# Mutating an antibody Fv against a Eubacteriales carrier domain

The target is a carrier domain-containing protein from Eubacteriales, possibly shown here as a single domain. The site is mostly helical, with flanking loops, and mixes hydrophobic side chains with acidic and other polar ones.

Target sequence: MRPGTPDPGISALSAKKEAYLMQLSDDVILNLIASVCGTPRALEDGVDLIESGLMDSLARITLFEGLEDLGVELSPTQLSPDALRSARSILAAVREAL

Starting Fv: VH: EVQLQQSGPVLVKPGASVKISCKASGYTFTKSTIHWVRQSNGKSLEWIGRILLSNGKTSYKHNFKDKASLTVDKSSSTAYMELHSLTSEDSAVYYCARPLFLYWGQGTTLTVSS VL: QAVVTQESALTTSPGETVTLTCRSSTGAVSTRPLFNWVQEKPDHLFTGLIAGTSFRLPGVPARFSGSLIGDKAALTITGAQTEDEAIYFCALLFNKLYVFGGGTKLTVL

Every structure and binding outcome here comes from computation, not experiment. Numbering runs sequentially along each chain, and binder residues are marked heavy or light. Each candidate is made from the current lead, initially the starting Fv, and compared with it.

## Heavy L100H

What does L100H in heavy CDR3 do?

Prediction: Computed binding goes down sharply. Heavy Leu100 rests against target Leu70, whereas the histidine variant cannot be placed reliably. A polar ring may suit this hydrophobic spot poorly.

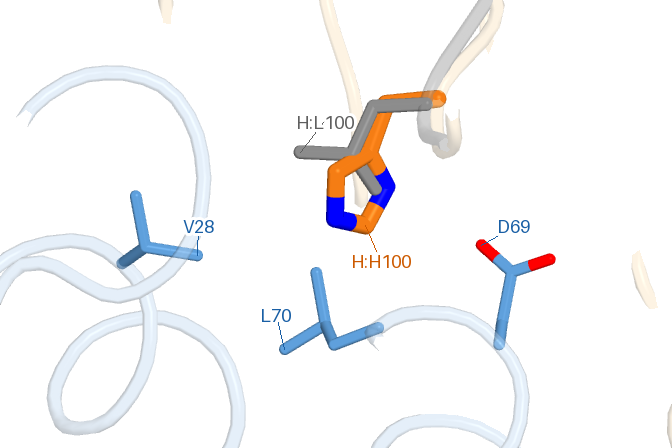
Heavy L100H is overlaid on the earlier pose, with the old side chain gray, the new one orange and target Val28, Asp69 and Leu70 blue. Throughout, dashed lines are the polar contacts of just the one model drawn; the text goes by what most predictions agree on, which may be fewer bonds.

## Light S30I

How does S30I in light CDR1 fare?

Prediction: It ranks about the same and is not kept. Light Ser30 only grazes target Leu58, and isoleucine finds no lasting partner. Elsewhere, heavy Lys31 loses contact with target Leu98.

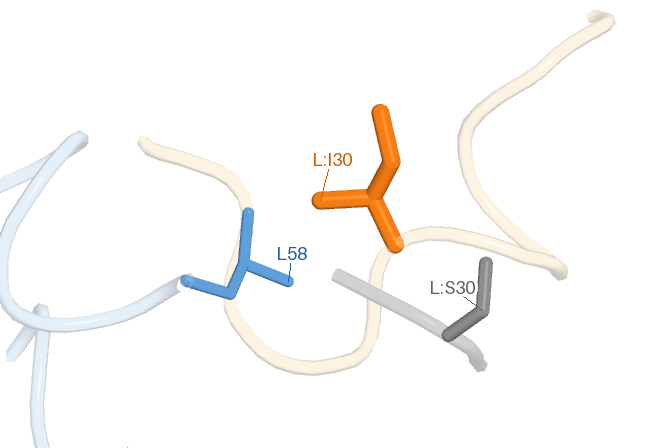
Light S30I is shown with target Leu58.

## Light R32F

What follows from R32F in light CDR1?

Prediction: The candidate is expected to be a far weaker binder. Light Arg32 forms a salt bridge with target Asp56 and hydrogen bonds to the backbone of target Val36 and Cys37. Phenylalanine can make neither interaction, a likely cause, although the variant's pose is uncertain.

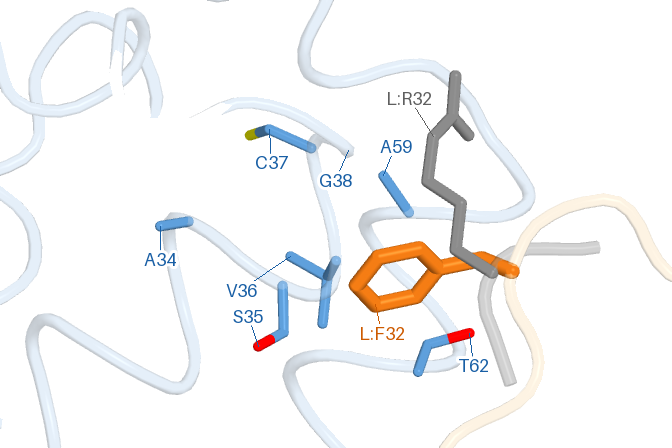
Light R32F is overlaid on the earlier pose near target Val36, Cys37 and Thr62.

## Heavy T33I + light L34I + light K96R

How do these mutations act together?

Prediction: The candidate ranks worse. Heavy Ile33 touches target Asp69 but loses threonine's hydrogen bond to its backbone. Light Ile34 keeps target Thr62 while giving up Leu32 and Ser35. Light Arg96 gains a salt bridge to target Glu68 but loses a backbone hydrogen bond to Glu65. The pose also shifts, and no single mutation can be blamed.

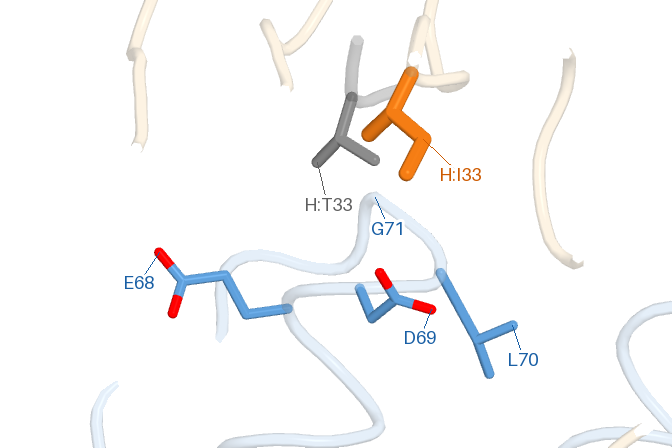
Heavy T33I appears beside target Glu68, Asp69, Leu70 and Gly71.

## Heavy G26Y + heavy L102Y

What do tyrosines in heavy CDR1 and CDR3 change?

Prediction: Computed binding stays about level, and the lead is unchanged. Heavy position 26 has no steady contact with either side chain. Heavy Tyr102 trades leucine's packing against target Met22 for a faint touch on Ala19.

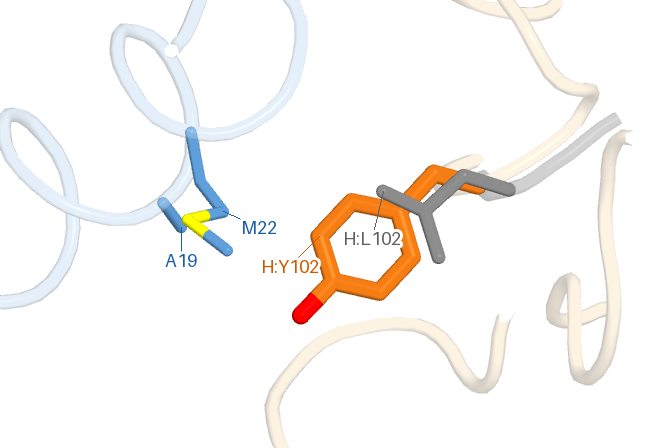
Heavy L102Y is shown with target Ala19 and Met22.

## Light G52L

What happens with G52L in light CDR2?

Prediction: The mutation is predicted to stabilize the complex, and this candidate becomes the current lead. Light Leu52 retains glycine's backbone hydrogen bond to target Ser35 and adds packing against Val28, Asn31 and Leu32. It probably covers a largely hydrophobic helical patch that glycine leaves open.

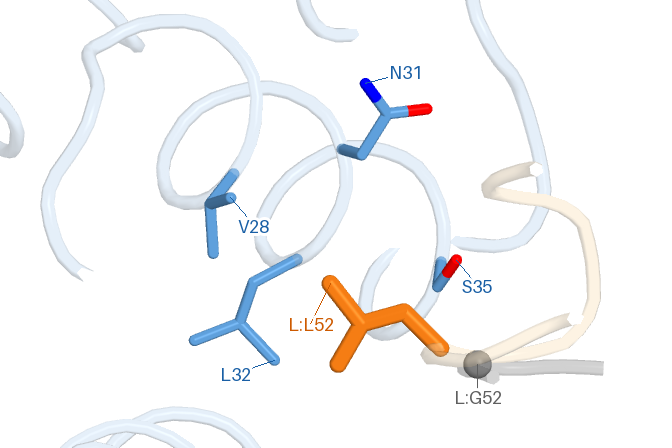
Light G52L faces target Val28, Asn31, Leu32 and Ser35.

## Heavy T33I

How does T33I in heavy CDR1 fare alone?

Prediction: Computed binding goes down. Isoleucine is branched like threonine but has no hydroxyl, so simple contact replaces the hydrogen bond to the backbone of target Asp69. A new bond from heavy Ser54 to target Glu73 apparently does not compensate.

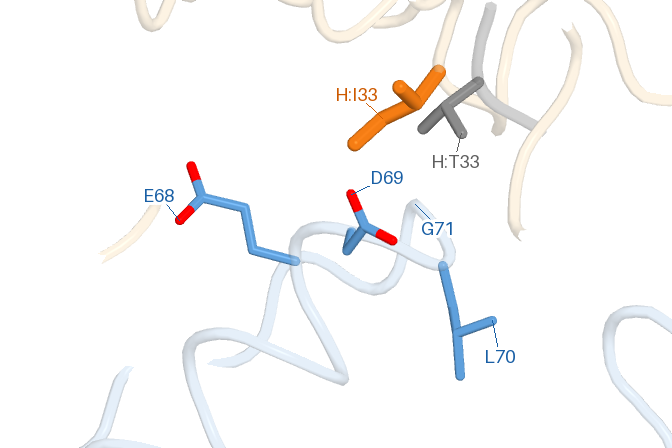
Heavy T33I is drawn with target Glu68 through Gly71.

## Light L93R

What is the effect of L93R in light CDR3?

Prediction: It ranks far worse. Light Leu93 only brushes target Gly66 and Asp69, while arginine forms salt bridges with Glu65 and Asp69 and bonds to the Glu65 backbone. These contacts do not explain the result. Accommodating a long, charged side chain here may cost more than they return.

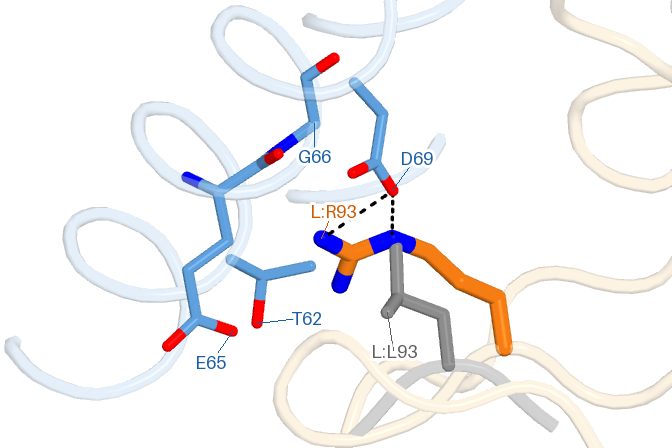
Light L93R sits near target Thr62, Glu65, Gly66 and Asp69.

## Heavy G26A + heavy Y27D + light L52G

Where does this combination rank?

Prediction: It ranks worse than the current lead. Light Gly52 gives up the packing against target Val28, Asn31 and Leu32. Heavy Asp27 exchanges tyrosine's contact with target Lys16 for a salt bridge to Lys17, and heavy Ala26 remains unengaged. Losing the leucine plausibly contributes, given its earlier effect alone.

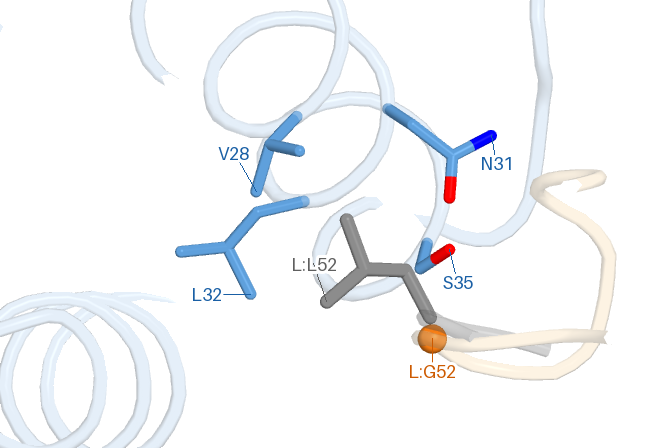
Light L52G is shown with target Val28, Asn31, Leu32 and Ser35.

## Heavy Y103R + light S54F

What comes of this pair in heavy CDR3 and light CDR2?

Prediction: The candidate is expected to be a stronger binder, and both mutations carry forward. Light Phe54 lies against target Ser35, which serine hardly reaches. Heavy Arg103 skims target Glu18, where tyrosine has no steady partner. Heavy Lys57 gains a salt bridge to target Glu73, while some contacts with target Gln23 and Val28 lapse. Neither mutation can be credited separately.

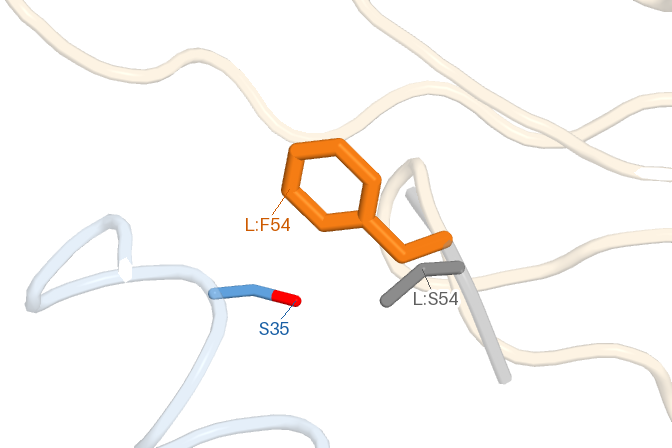
Light S54F appears beside target Ser35.

## Light Y98H

How does the complex respond to Y98H in light CDR3?

Prediction: Computed binding is about unchanged, so the lead keeps tyrosine. Both rings contact target Asp69 and hydrogen-bond to it, suggesting that either can fill this role.

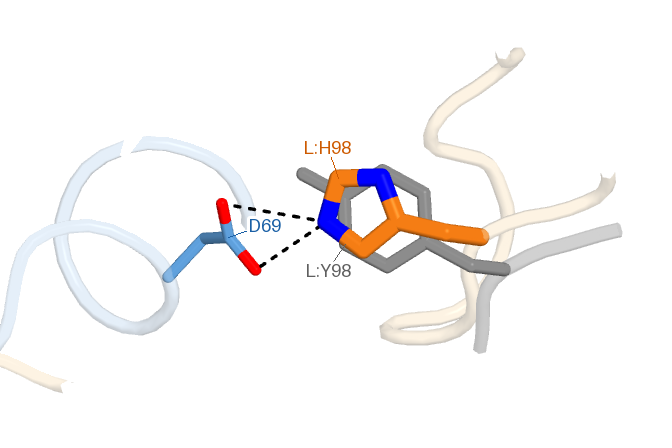
Light Y98H is drawn with target Asp69.

## Light T31E

What does T31E in light CDR1 do?

Prediction: It is predicted to destabilize the complex. Both side chains make only glancing contact with target Leu58 and Thr62, which leaves the drop unexplained. Added negative charge near an acidic site is one possible cause.

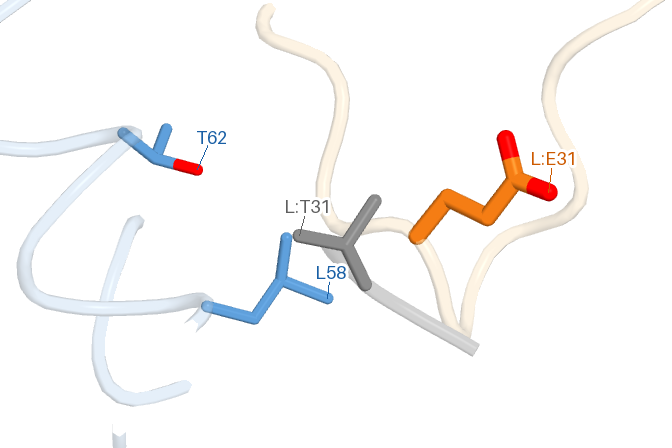
Light T31E is shown near target Leu58 and Thr62.

## Heavy T33G + heavy H35T + light F55V

How do these smaller residues fare?

Prediction: Computed binding goes down steeply. Heavy Gly33 loses the hydrogen bond to the backbone of target Asp69, and heavy Thr35 loses histidine's slight contact with that residue. Light Val55 still meets target Asn31 but no longer Val28. Polar and hydrophobic losses may both contribute.

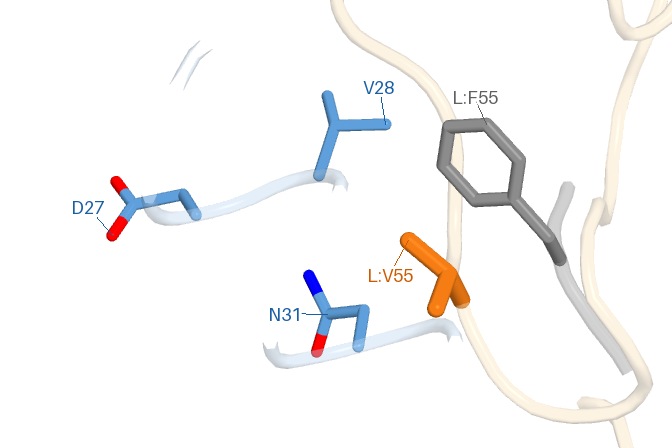
Light F55V faces target Asp27, Val28 and Asn31.

## Heavy S32F + light P33S + light L34I

What results from these mutations in both CDR1 loops?

Prediction: Computed binding goes up, and all three enter the current lead. Heavy Phe32 settles against target Gln23, whereas serine only grazes Leu70 and Gly71. Light Ser33 gains a faint contact with target Ser35, and light Ile34 adds target Val36 to Leu32 and Thr62.

Nearby, light Val29 reaches target Leu58, light Thr31 bonds backbone to backbone with target Gly38, and light Arg32 bonds to the backbone of target Cys37. Removing proline may let the loop seat differently, but no mutation is isolated, and light L34I also appears in an earlier candidate that ranks worse.

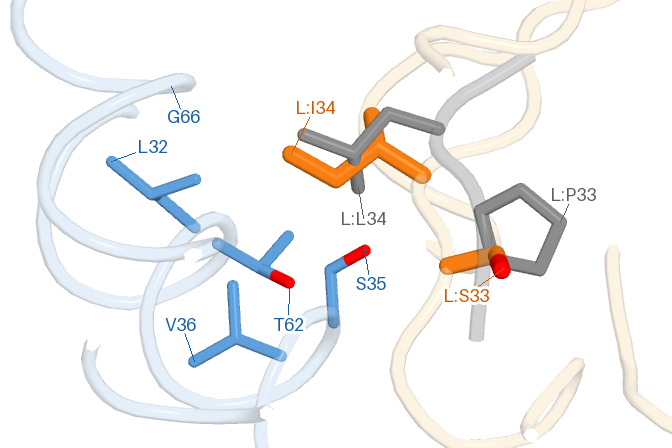
Light L34I + light P33S are shown with target Leu32, Ser35, Val36 and Thr62.

## Heavy T33I + light T53I

What if both threonines become isoleucine?

Prediction: A far weaker binder is expected. Heavy Ile33 loses the hydrogen bond to the backbone of target Asp69, and light Ile53 loses the one to target Ser35. Contacts with target Gln23, Leu58 and Gly38 also lapse, though others form elsewhere. The missing hydroxyls are a plausible cause, with their shares unresolved.

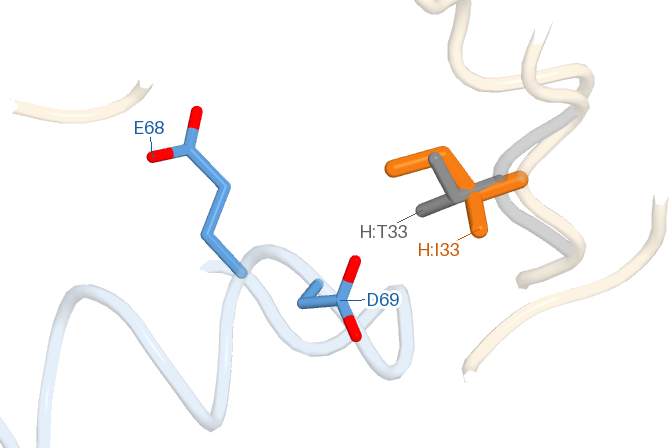
Heavy T33I is shown near target Glu68 and Asp69, with the old binder overlaid on the new pose.

## Heavy T33I + heavy R103Y + light L93Y

How does this set compare with the current lead?

Prediction: It ranks worse. Light Tyr93 engages target Thr62, Glu65 and Asp69 more closely than leucine and bonds to the Glu65 backbone. However, heavy Ile33 again loses its hydrogen bond, and light Arg32 and light Ile34 shed some packing. Heavy position 103 has no steady contact either way. Because heavy T33I ranks worse alone, the effect of light Tyr93 remains unclear.

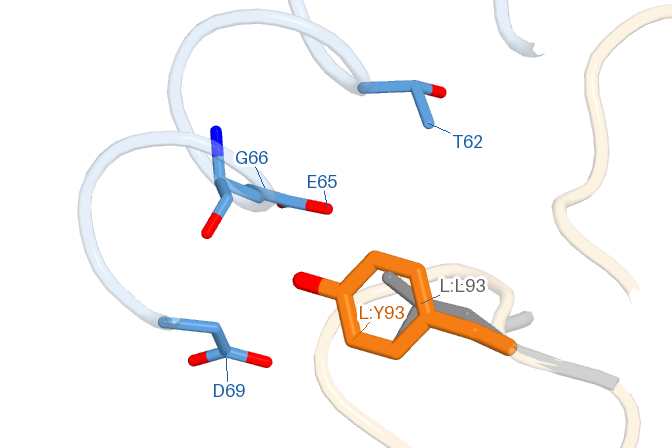
Light L93Y is shown near target Thr62, Glu65 and Asp69, with the old binder overlaid on the new pose.

## Light S30I + light L52G

What does this light-chain pair do?

Prediction: It is predicted to destabilize the complex greatly. Light Gly52 keeps its backbone bond to target Ser35 but loses contact with Val28, Asn31 and Leu32. Light position 30 stays unengaged, and the salt bridge from heavy Lys57 to target Glu73 disappears. Since light S30I alone changes little in the starting Fv, losing the leucine is the likelier cause.

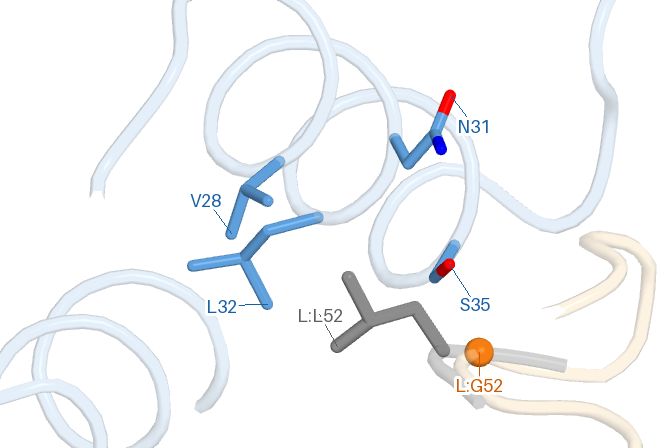
Light L52G appears beside target Val28, Asn31, Leu32 and Ser35.

## The final lead

The best design carries heavy S32F + Y103R and light P33S + L34I + G52L + S54F. It is expected to be a far stronger binder than the starting Fv, and its interface is modelled with confidence.

Final Fv: VH: EVQLQQSGPVLVKPGASVKISCKASGYTFTKFTIHWVRQSNGKSLEWIGRILLSNGKTSYKHNFKDKASLTVDKSSSTAYMELHSLTSEDSAVYYCARPLFLRWGQGTTLTVSS VL: QAVVTQESALTTSPGETVTLTCRSSTGAVSTRSIFNWVQEKPDHLFTGLIALTFFRLPGVPARFSGSLIGDKAALTITGAQTEDEAIYFCALLFNKLYVFGGGTKLTVL

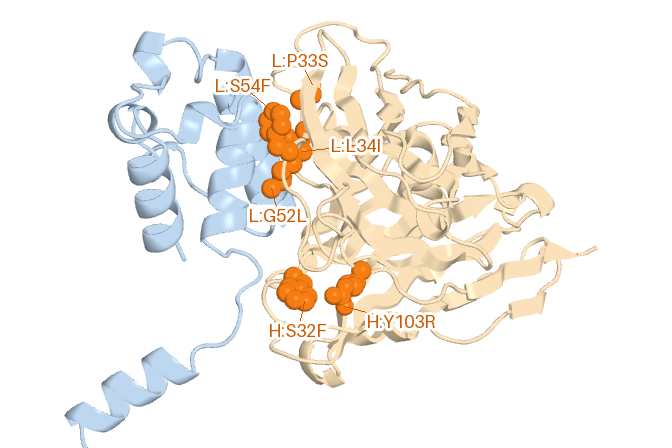
The final complex shows the target in pale blue, the binder in pale orange and the mutated side chains as orange spheres.

## What this target wants from a binder

The predictions favor hydrophobic cover over the target helix from Val28 to Val36. Light Leu52 has the clearest support, being the only gain isolated by a single mutation. Light Ile34, light Phe54, light Phe55 and heavy Leu100 extend that cover, and heavy Phe32 meets target Gln23 nearby. Of these, light Ile34, light Phe54 and heavy Phe32 are supported only as parts of combinations.

Around that patch, the predictions favor well-placed polar groups: arginine at light 32 for target Asp56 and nearby backbone, and threonine at heavy 33 for the backbone of target Asp69. Light Thr53 probably matters for its bond to target Ser35, and light 98 accepts tyrosine or histidine. Heavy Arg50 and heavy Lys57 pair with the target's acidic Glu68, Asp69 and Glu73 cluster, though neither is tested by mutation.

The changes to avoid are glycine at light 52, histidine at heavy 100, phenylalanine at light 32, glutamate at light 31 and loss of the hydroxyl at heavy 33. Opposite charge alone is not enough: arginine at light 93 forms salt bridges, yet computed binding falls sharply.